Designing a minibinder for a DUF4351 protein

The starting design is an 88-residue minibinder that lays two helices against a helical face of its target, a DUF4351 domain-containing protein from Skermanella stibiiresistens. Every structure and binding outcome here comes from computation, and none from measurement.

Target sequence: MAEARAEGVTLGKAEGKAEMLLRQLNRRFGPPSSEATLRVQAASVEELDRWADTIIDAPSLDAVFDDLH

Starting binder: SELEEAEAFLKEIFRRLLDLFAEALARGDKEEAARVEEIIDRAMEAYERLRANPSDTRLIGKTLEAKRLYGDASDPDDLEEAVKIIES

This is the structural model for those sequences.
């Protein structure tokens, strides 16, 4: 029970962070490519926390995507 | 520098708001998630203004004022107040 609930919260946190980061990319640069969307949607919470700084600092969608490689 | 400190604080505000957004969605609190999203949008706009205007000492000063008052803020009300100061 508790272990399953914790896993559900972790998955919800990753999904929420991915959703918000994709919204901010869209606001700043227009719709992200399908490739960028899939990369962000597949990311772990730890990756998303790391990428948040990259997204904030990036001058373009291409710059964000290159750093995620 | 003061610019680097201001930039770092705005990035920290964004990271804290991102956590709050994800937490609200995870518990099904769509109203809180929407409120936090609006604060995120404002913080990002402020950061973009700071990056575009690195010599704007008034904007830098307001950001550092917000940091002095709300540097340890962890809830949406306080984080919104920090953003309001930066926007002022």
């Amino acid at each position: 029970m508790a272990e399953a609930r914790a896993e559900g919260v972790t998955l919800g946190k990753a999904e929420g962070k991915a959703e918000m980061l994709l919204r901010q990319l869209n606001r700043r640069f227009g719709p992200p490519s399908s490739e960028a969307t899939l990369r962000v949607q597949a990311a772990s919470v730890e990756e998303l926390d790391r990428w948040a700084d990259t997204i904030i600092d990036a001058p373009s969608l291409d710059a964000v995507f290159d750093d995620l490689h | 520098s003061e610019l680097e400190e201001a930039e770092a604080f705005l990035k920290e505000i964004f990271r804290r708001l991102l956590d709050l957004f994800a937490e609200a969605l995870a518990r099904g609190d769509k109203e809180e998630a929407a409120r936090v999203e609006e604060i995120i949008d404002r913080a990002m706009e402020a950061y973009e203004r700071l990056r575009a205007n690195p010599s704007d000492t008034r904007l830098i000063g307001k950001t550092l004022e917000a940091k002095r008052l709300y540097g340890d803020a962890s809830d949406p009300d306080d984080l919104e107040e920090a953003v309001k100061i930066i926007e002022s």

On the binder's first helix, Phe14 and Leu18 cover a nonpolar patch formed by target Met20, Leu21, Ala52 and Ile56. On its second helix, Glu37, Asp41 and Glu48 pair with target Arg23, Arg27 and Arg28. All replacements are in the binder, and each variant is built from and compared with the incumbent, the best design so far.

Q: Could Leu18Lys give the binder a tighter predicted hold on the target?

A: No, a far looser one is predicted. Leu18 rests against target Lys17, Met20 and Leu21, whereas the variant has no reliable bound arrangement. Burying a charge in this greasy spot is probably too costly.

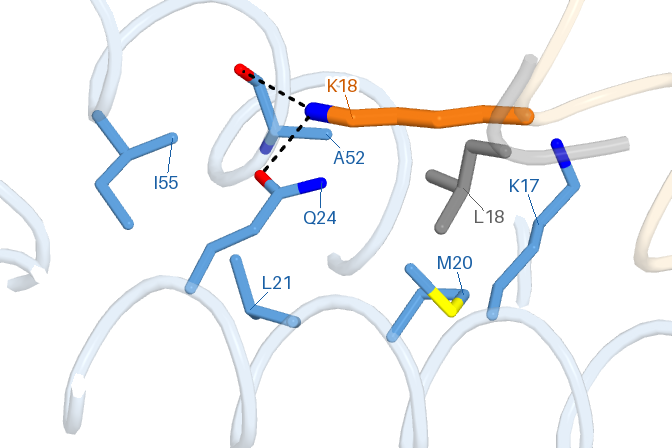
Leu18Lys near target Lys17, Met20 and Leu21, with the old side chain gray, the new one orange and target residues blue. Dashes in these pictures mark polar contacts in a single prediction; the text goes by what most predictions agree on, which may be fewer bonds.

Q: Is Leu25Val+Asp41Leu expected to keep, gain or lose binding?

A: It is expected to lose binding. Val25, on the first helix, meets target Gly16 more fully than leucine does, but Leu41 gives up the hydrogen bond to target Gln24 and the salt bridge to Arg27. Those polar losses may be responsible, though neither replacement is tested alone.

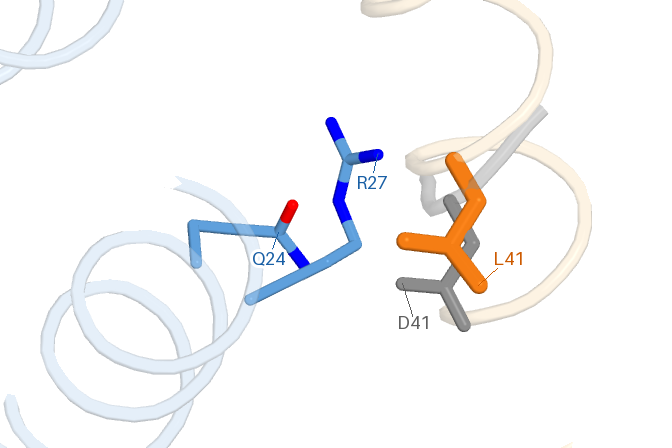
Asp41Leu beside target Gln24 and Arg27.

Q: Is Asp41Asn+Glu45Asp modelled as affinity-enhancing, affinity-reducing or neutral?

A: Affinity-enhancing in the model, and it becomes the incumbent. Asn41 keeps the hydrogen bond to target Gln24 and still touches Arg27. The salt bridge to Arg27 passes to binder Asp45, one turn along, where glutamate makes no lasting contact. The credit belongs to the pair.

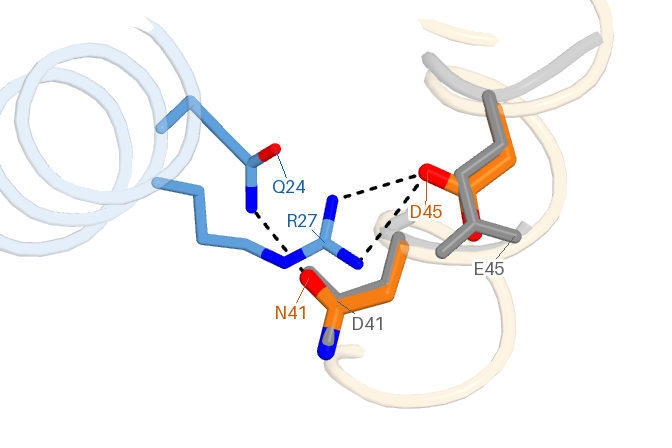
Asp41Asn+Glu45Asp beside target Gln24 and Arg27.

Q: Is Leu18Phe predicted to strengthen or weaken binding?

A: It is predicted to weaken it. The ring keeps leucine's partners and adds target Ala52, but binder Phe14 leaves target Leu21 and Gln24 for Ile55. The extra bulk seems to displace its neighbor.

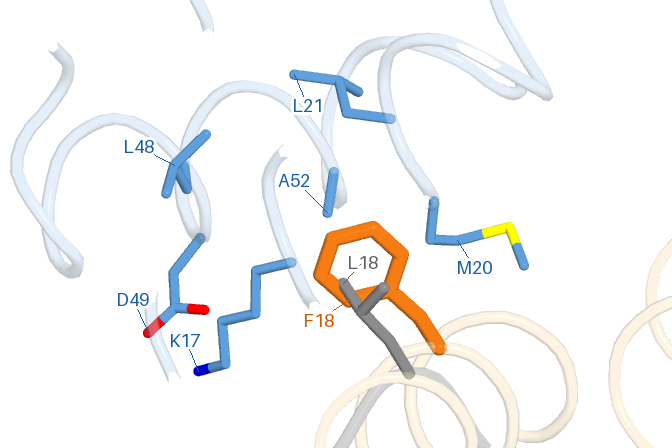
Leu18Phe among target Lys17, Met20, Leu21 and Ala52.

Q: Could Ala22His+Glu37Phe tighten the modelled hold?

A: No, the modelled hold is much looser. In the incumbent, Ala22 on the first helix nestles against target Lys13, Gly16 and Lys17, and Glu37 pairs with target Arg23. The variant cannot be placed with confidence, so crowding and a lost charge pair are only plausible causes.

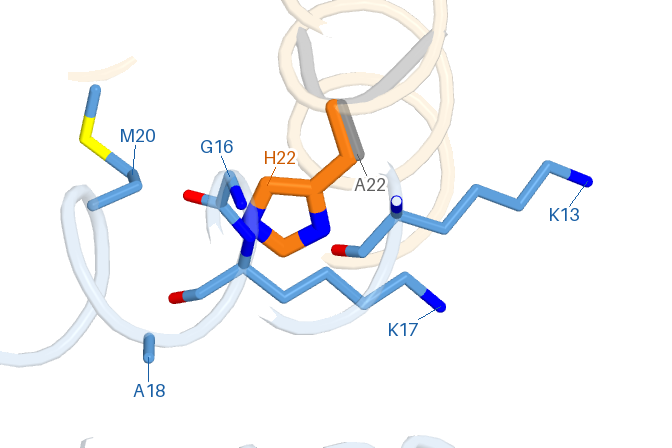
Ala22His, laid onto the incumbent's pose, near target Lys13, Gly16 and Lys17.

Q: Should we expect Phe14Lys to keep, gain or lose binding?

A: Expect a large loss. Phe14 touches target Leu21, Gln24, Ala52 and Ile56. Lysine retains only Ile56 and sits near target Arg28, probably adding charge repulsion to the lost packing.

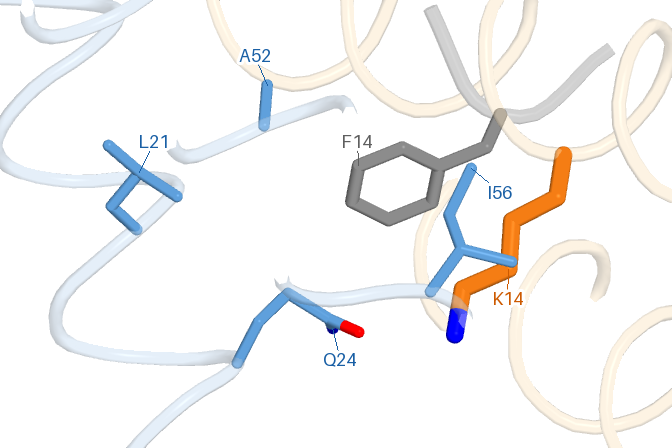
Phe14Lys among target Leu21, Gln24, Ala52 and Ile56.

Q: How would you classify the predicted effect of Ala22Leu+Glu37Asp on affinity: enhancing, reducing or neutral?

A: Strongly affinity-reducing, by prediction. No dependable complex emerges. Leucine may not fit where alanine approaches target Gly16, and aspartate, although still negative, may fall short of target Arg23. The two effects cannot be separated.

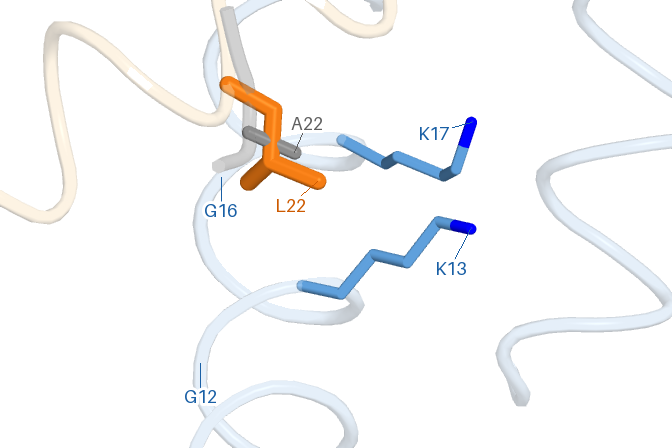
Ala22Leu near target Gly12, Lys13, Gly16 and Lys17.

Q: Does Leu18Phe+Arg51Lys strengthen or weaken computed binding?

A: It weakens computed binding. Phe18 again adds target Ala52 while binder Phe14 loses target Leu21. On the second helix, Arg51 makes a salt bridge and a backbone hydrogen bond with target Asp57, which lysine only grazes. Leu18Phe alone fares similarly, so the lysine's cost is unclear.

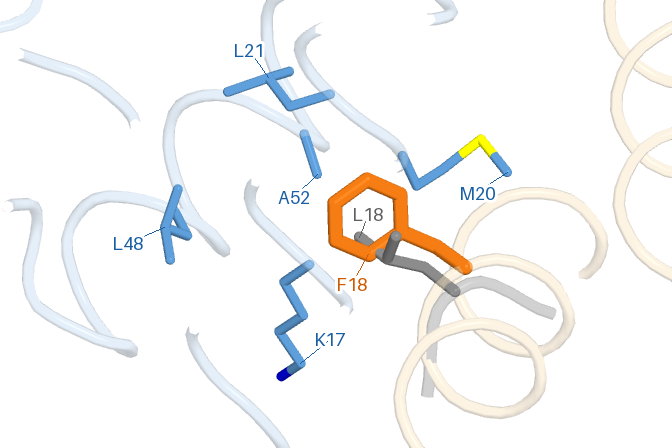
Leu18Phe in this variant, among target Lys17, Met20, Leu21 and Ala52.

Q: Could Leu18Phe+Asn41Met give a tighter predicted hold?

A: No, the predicted hold is far looser. Phe18 makes the same contacts as before, while Met41 loses the hydrogen bond to target Gln24 and scarcely reaches Arg27. The setback exceeds that of Leu18Phe alone, suggesting that position 41 is better kept polar.

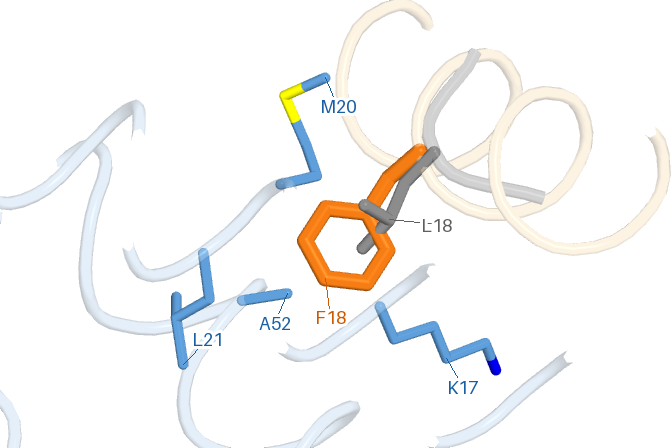
Leu18Phe from this pair, beside target Lys17, Met20, Leu21 and Ala52.

Q: Is Leu18Glu expected to keep, gain or lose binding?

A: It is expected to lose a great deal. Of leucine's three target partners, glutamate keeps only Met20. This nonpolar site appears to accept a negative charge no more readily than a positive one.

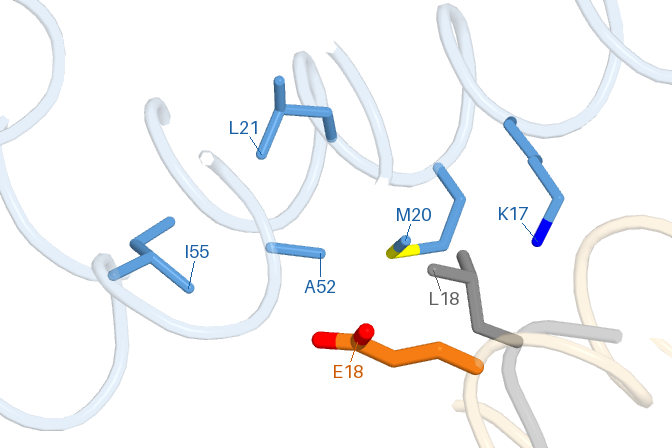
Leu18Glu among target Lys17, Met20 and Leu21.

Q: In the model, is Asp45Pro affinity-enhancing, affinity-reducing or neutral?

A: It is modelled as neutral, so the incumbent stays. Proline leans on target Arg27 in place of aspartate's salt bridge. That bridge therefore looks dispensable, a warning against crediting it for the earlier gain.

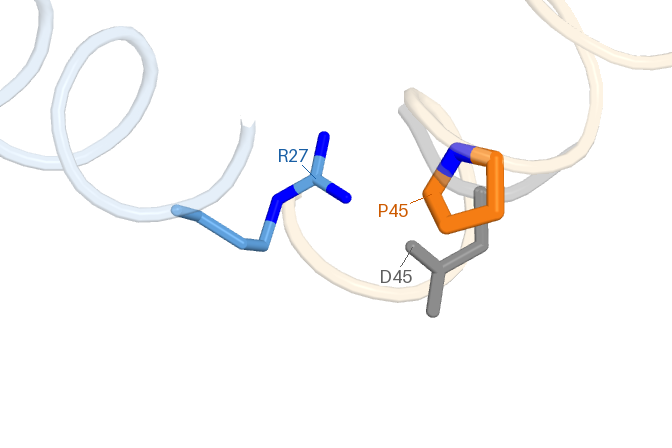
Asp45Pro beside target Arg27.

Q: Is Glu48Trp+Arg51Ser predicted to strengthen or weaken binding?

A: Neither; predicted binding stays about the same, and the pair is not kept. Salt bridges to target Arg28 and Asp57 disappear, but Trp48 lies against target Gln24 and Arg28 and hydrogen-bonds to the backbone of Ile56. Gains and losses may cancel.

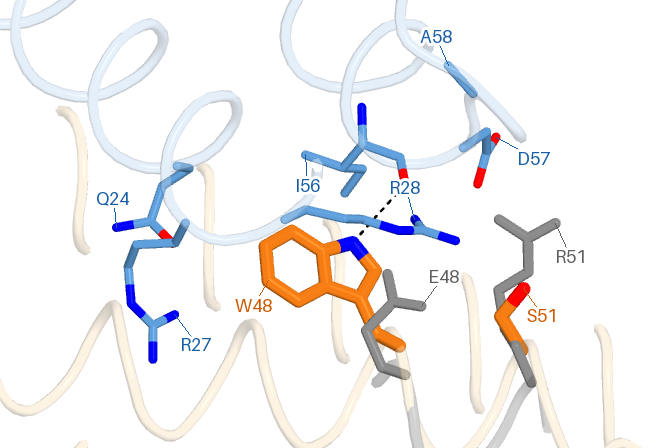
Glu48Trp+Arg51Ser near target Gln24, Arg28, Ile56 and Asp57.

Q: Could Lys11Arg tighten the computed hold?

A: No, the computed hold stays similar, and lysine remains. From the first helix, either side chain touches target Ile56 and pairs with Asp57, so the two seem interchangeable.

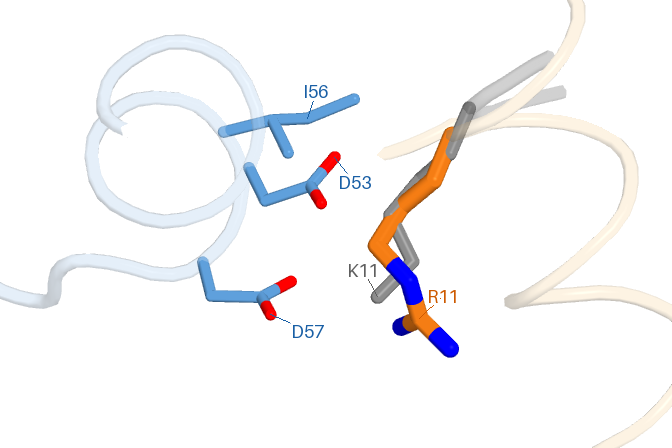
Lys11Arg near target Asp53, Ile56 and Asp57.

Q: Would you expect Asp19Gly to keep, gain or lose binding?

A: It is expected to keep it, leaving the incumbent in place. Glycine removes this first-helix position's salt bridge to target Lys17, but also its close approach to the negative target Asp49. Relief from repulsion may offset the lost attraction.

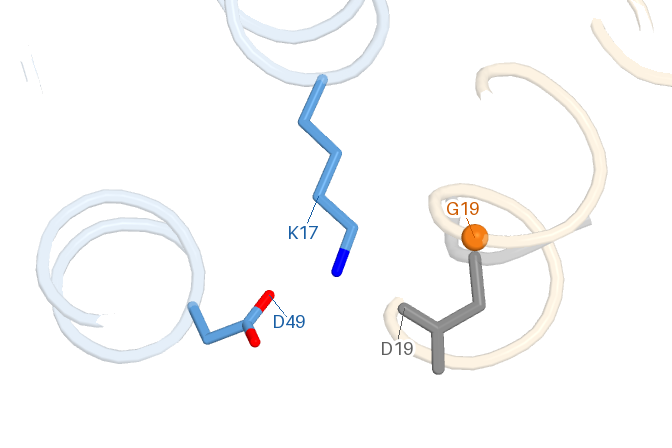
Asp19Gly near target Lys17 and Asp49.

Q: Would you class Leu18His+Glu37Ser as enhancing, reducing or neutral for predicted affinity?

A: It sharply reduces predicted affinity. His18 hydrogen-bonds to target Gln24 but leaves Lys17 and Leu21. Ser37 hydrogen-bonds to target Arg23, without glutamate's salt bridge or its contact with Met20. The new bonds apparently fail to repay these combined losses.

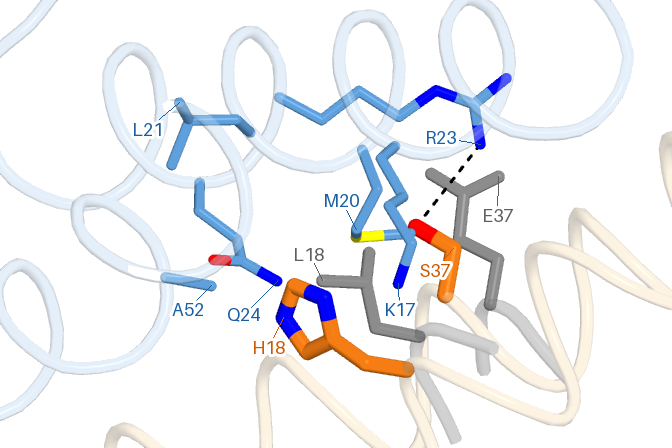
Leu18His+Glu37Ser near target Met20, Leu21, Arg23 and Gln24.

Q: Is Phe14Tyr predicted to strengthen or weaken binding?

A: It is predicted to strengthen it greatly, and the variant becomes the incumbent. Tyrosine stays on target Ile56, trades Leu21 and Ala52 for Ile55, and hydrogen-bonds to Gln24. The binder also shifts: its Arg15 gains a salt bridge to target Asp49, and its Leu18 leaves target Lys17 and Leu21 for Gln24. A ring with a polar tip seems to suit this border between nonpolar and polar surface, though the shift may share the credit.

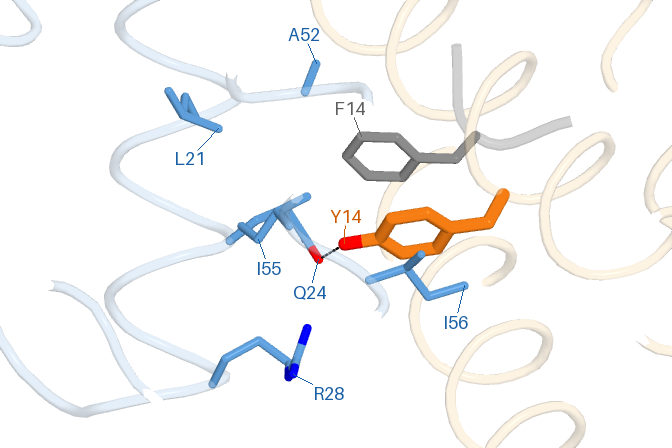
Phe14Tyr among target Leu21, Gln24, Ile55 and Ile56.

The best design overall carries Phe14Tyr+Asp41Asn+Glu45Asp. It is predicted to bind far better than the start, with a confidently modelled interface.

Final binder: SELEEAEAFLKEIYRRLLDLFAEALARGDKEEAARVEEIINRAMDAYERLRANPSDTRLIGKTLEAKRLYGDASDPDDLEEAVKIIES

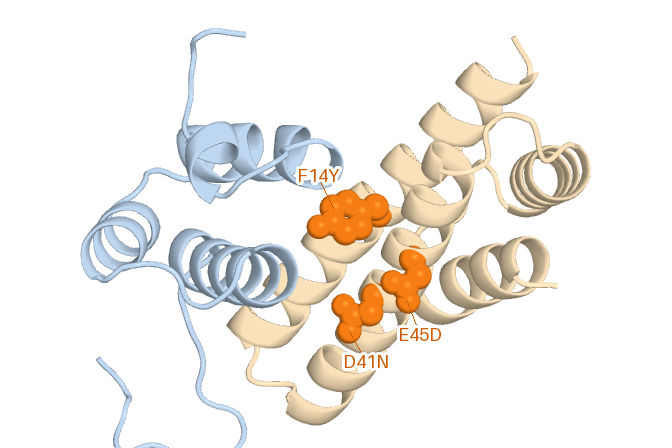
The final complex, with the target pale blue, the binder pale orange and the side chains that differ from the start as orange spheres.

Against this target, the predictions favor an interface centered on binder positions 14 and 18: tyrosine at 14, to cover target Ile55 and Ile56 while bonding to Gln24, and leucine at 18, against target Met20. They also favor a small hydrogen-bonding residue at 41, which in the final design bonds to target Arg27. Paired replacements suggest, less firmly, keeping alanine at 22 and glutamate at 37, the latter facing target Arg23. Binder positions 11, 19 and 45, and 48 and 51 together, tolerate some change. The predictions argue against lysine at 14, either charge or extra bulk at 18, and probably a greasy side chain at 41.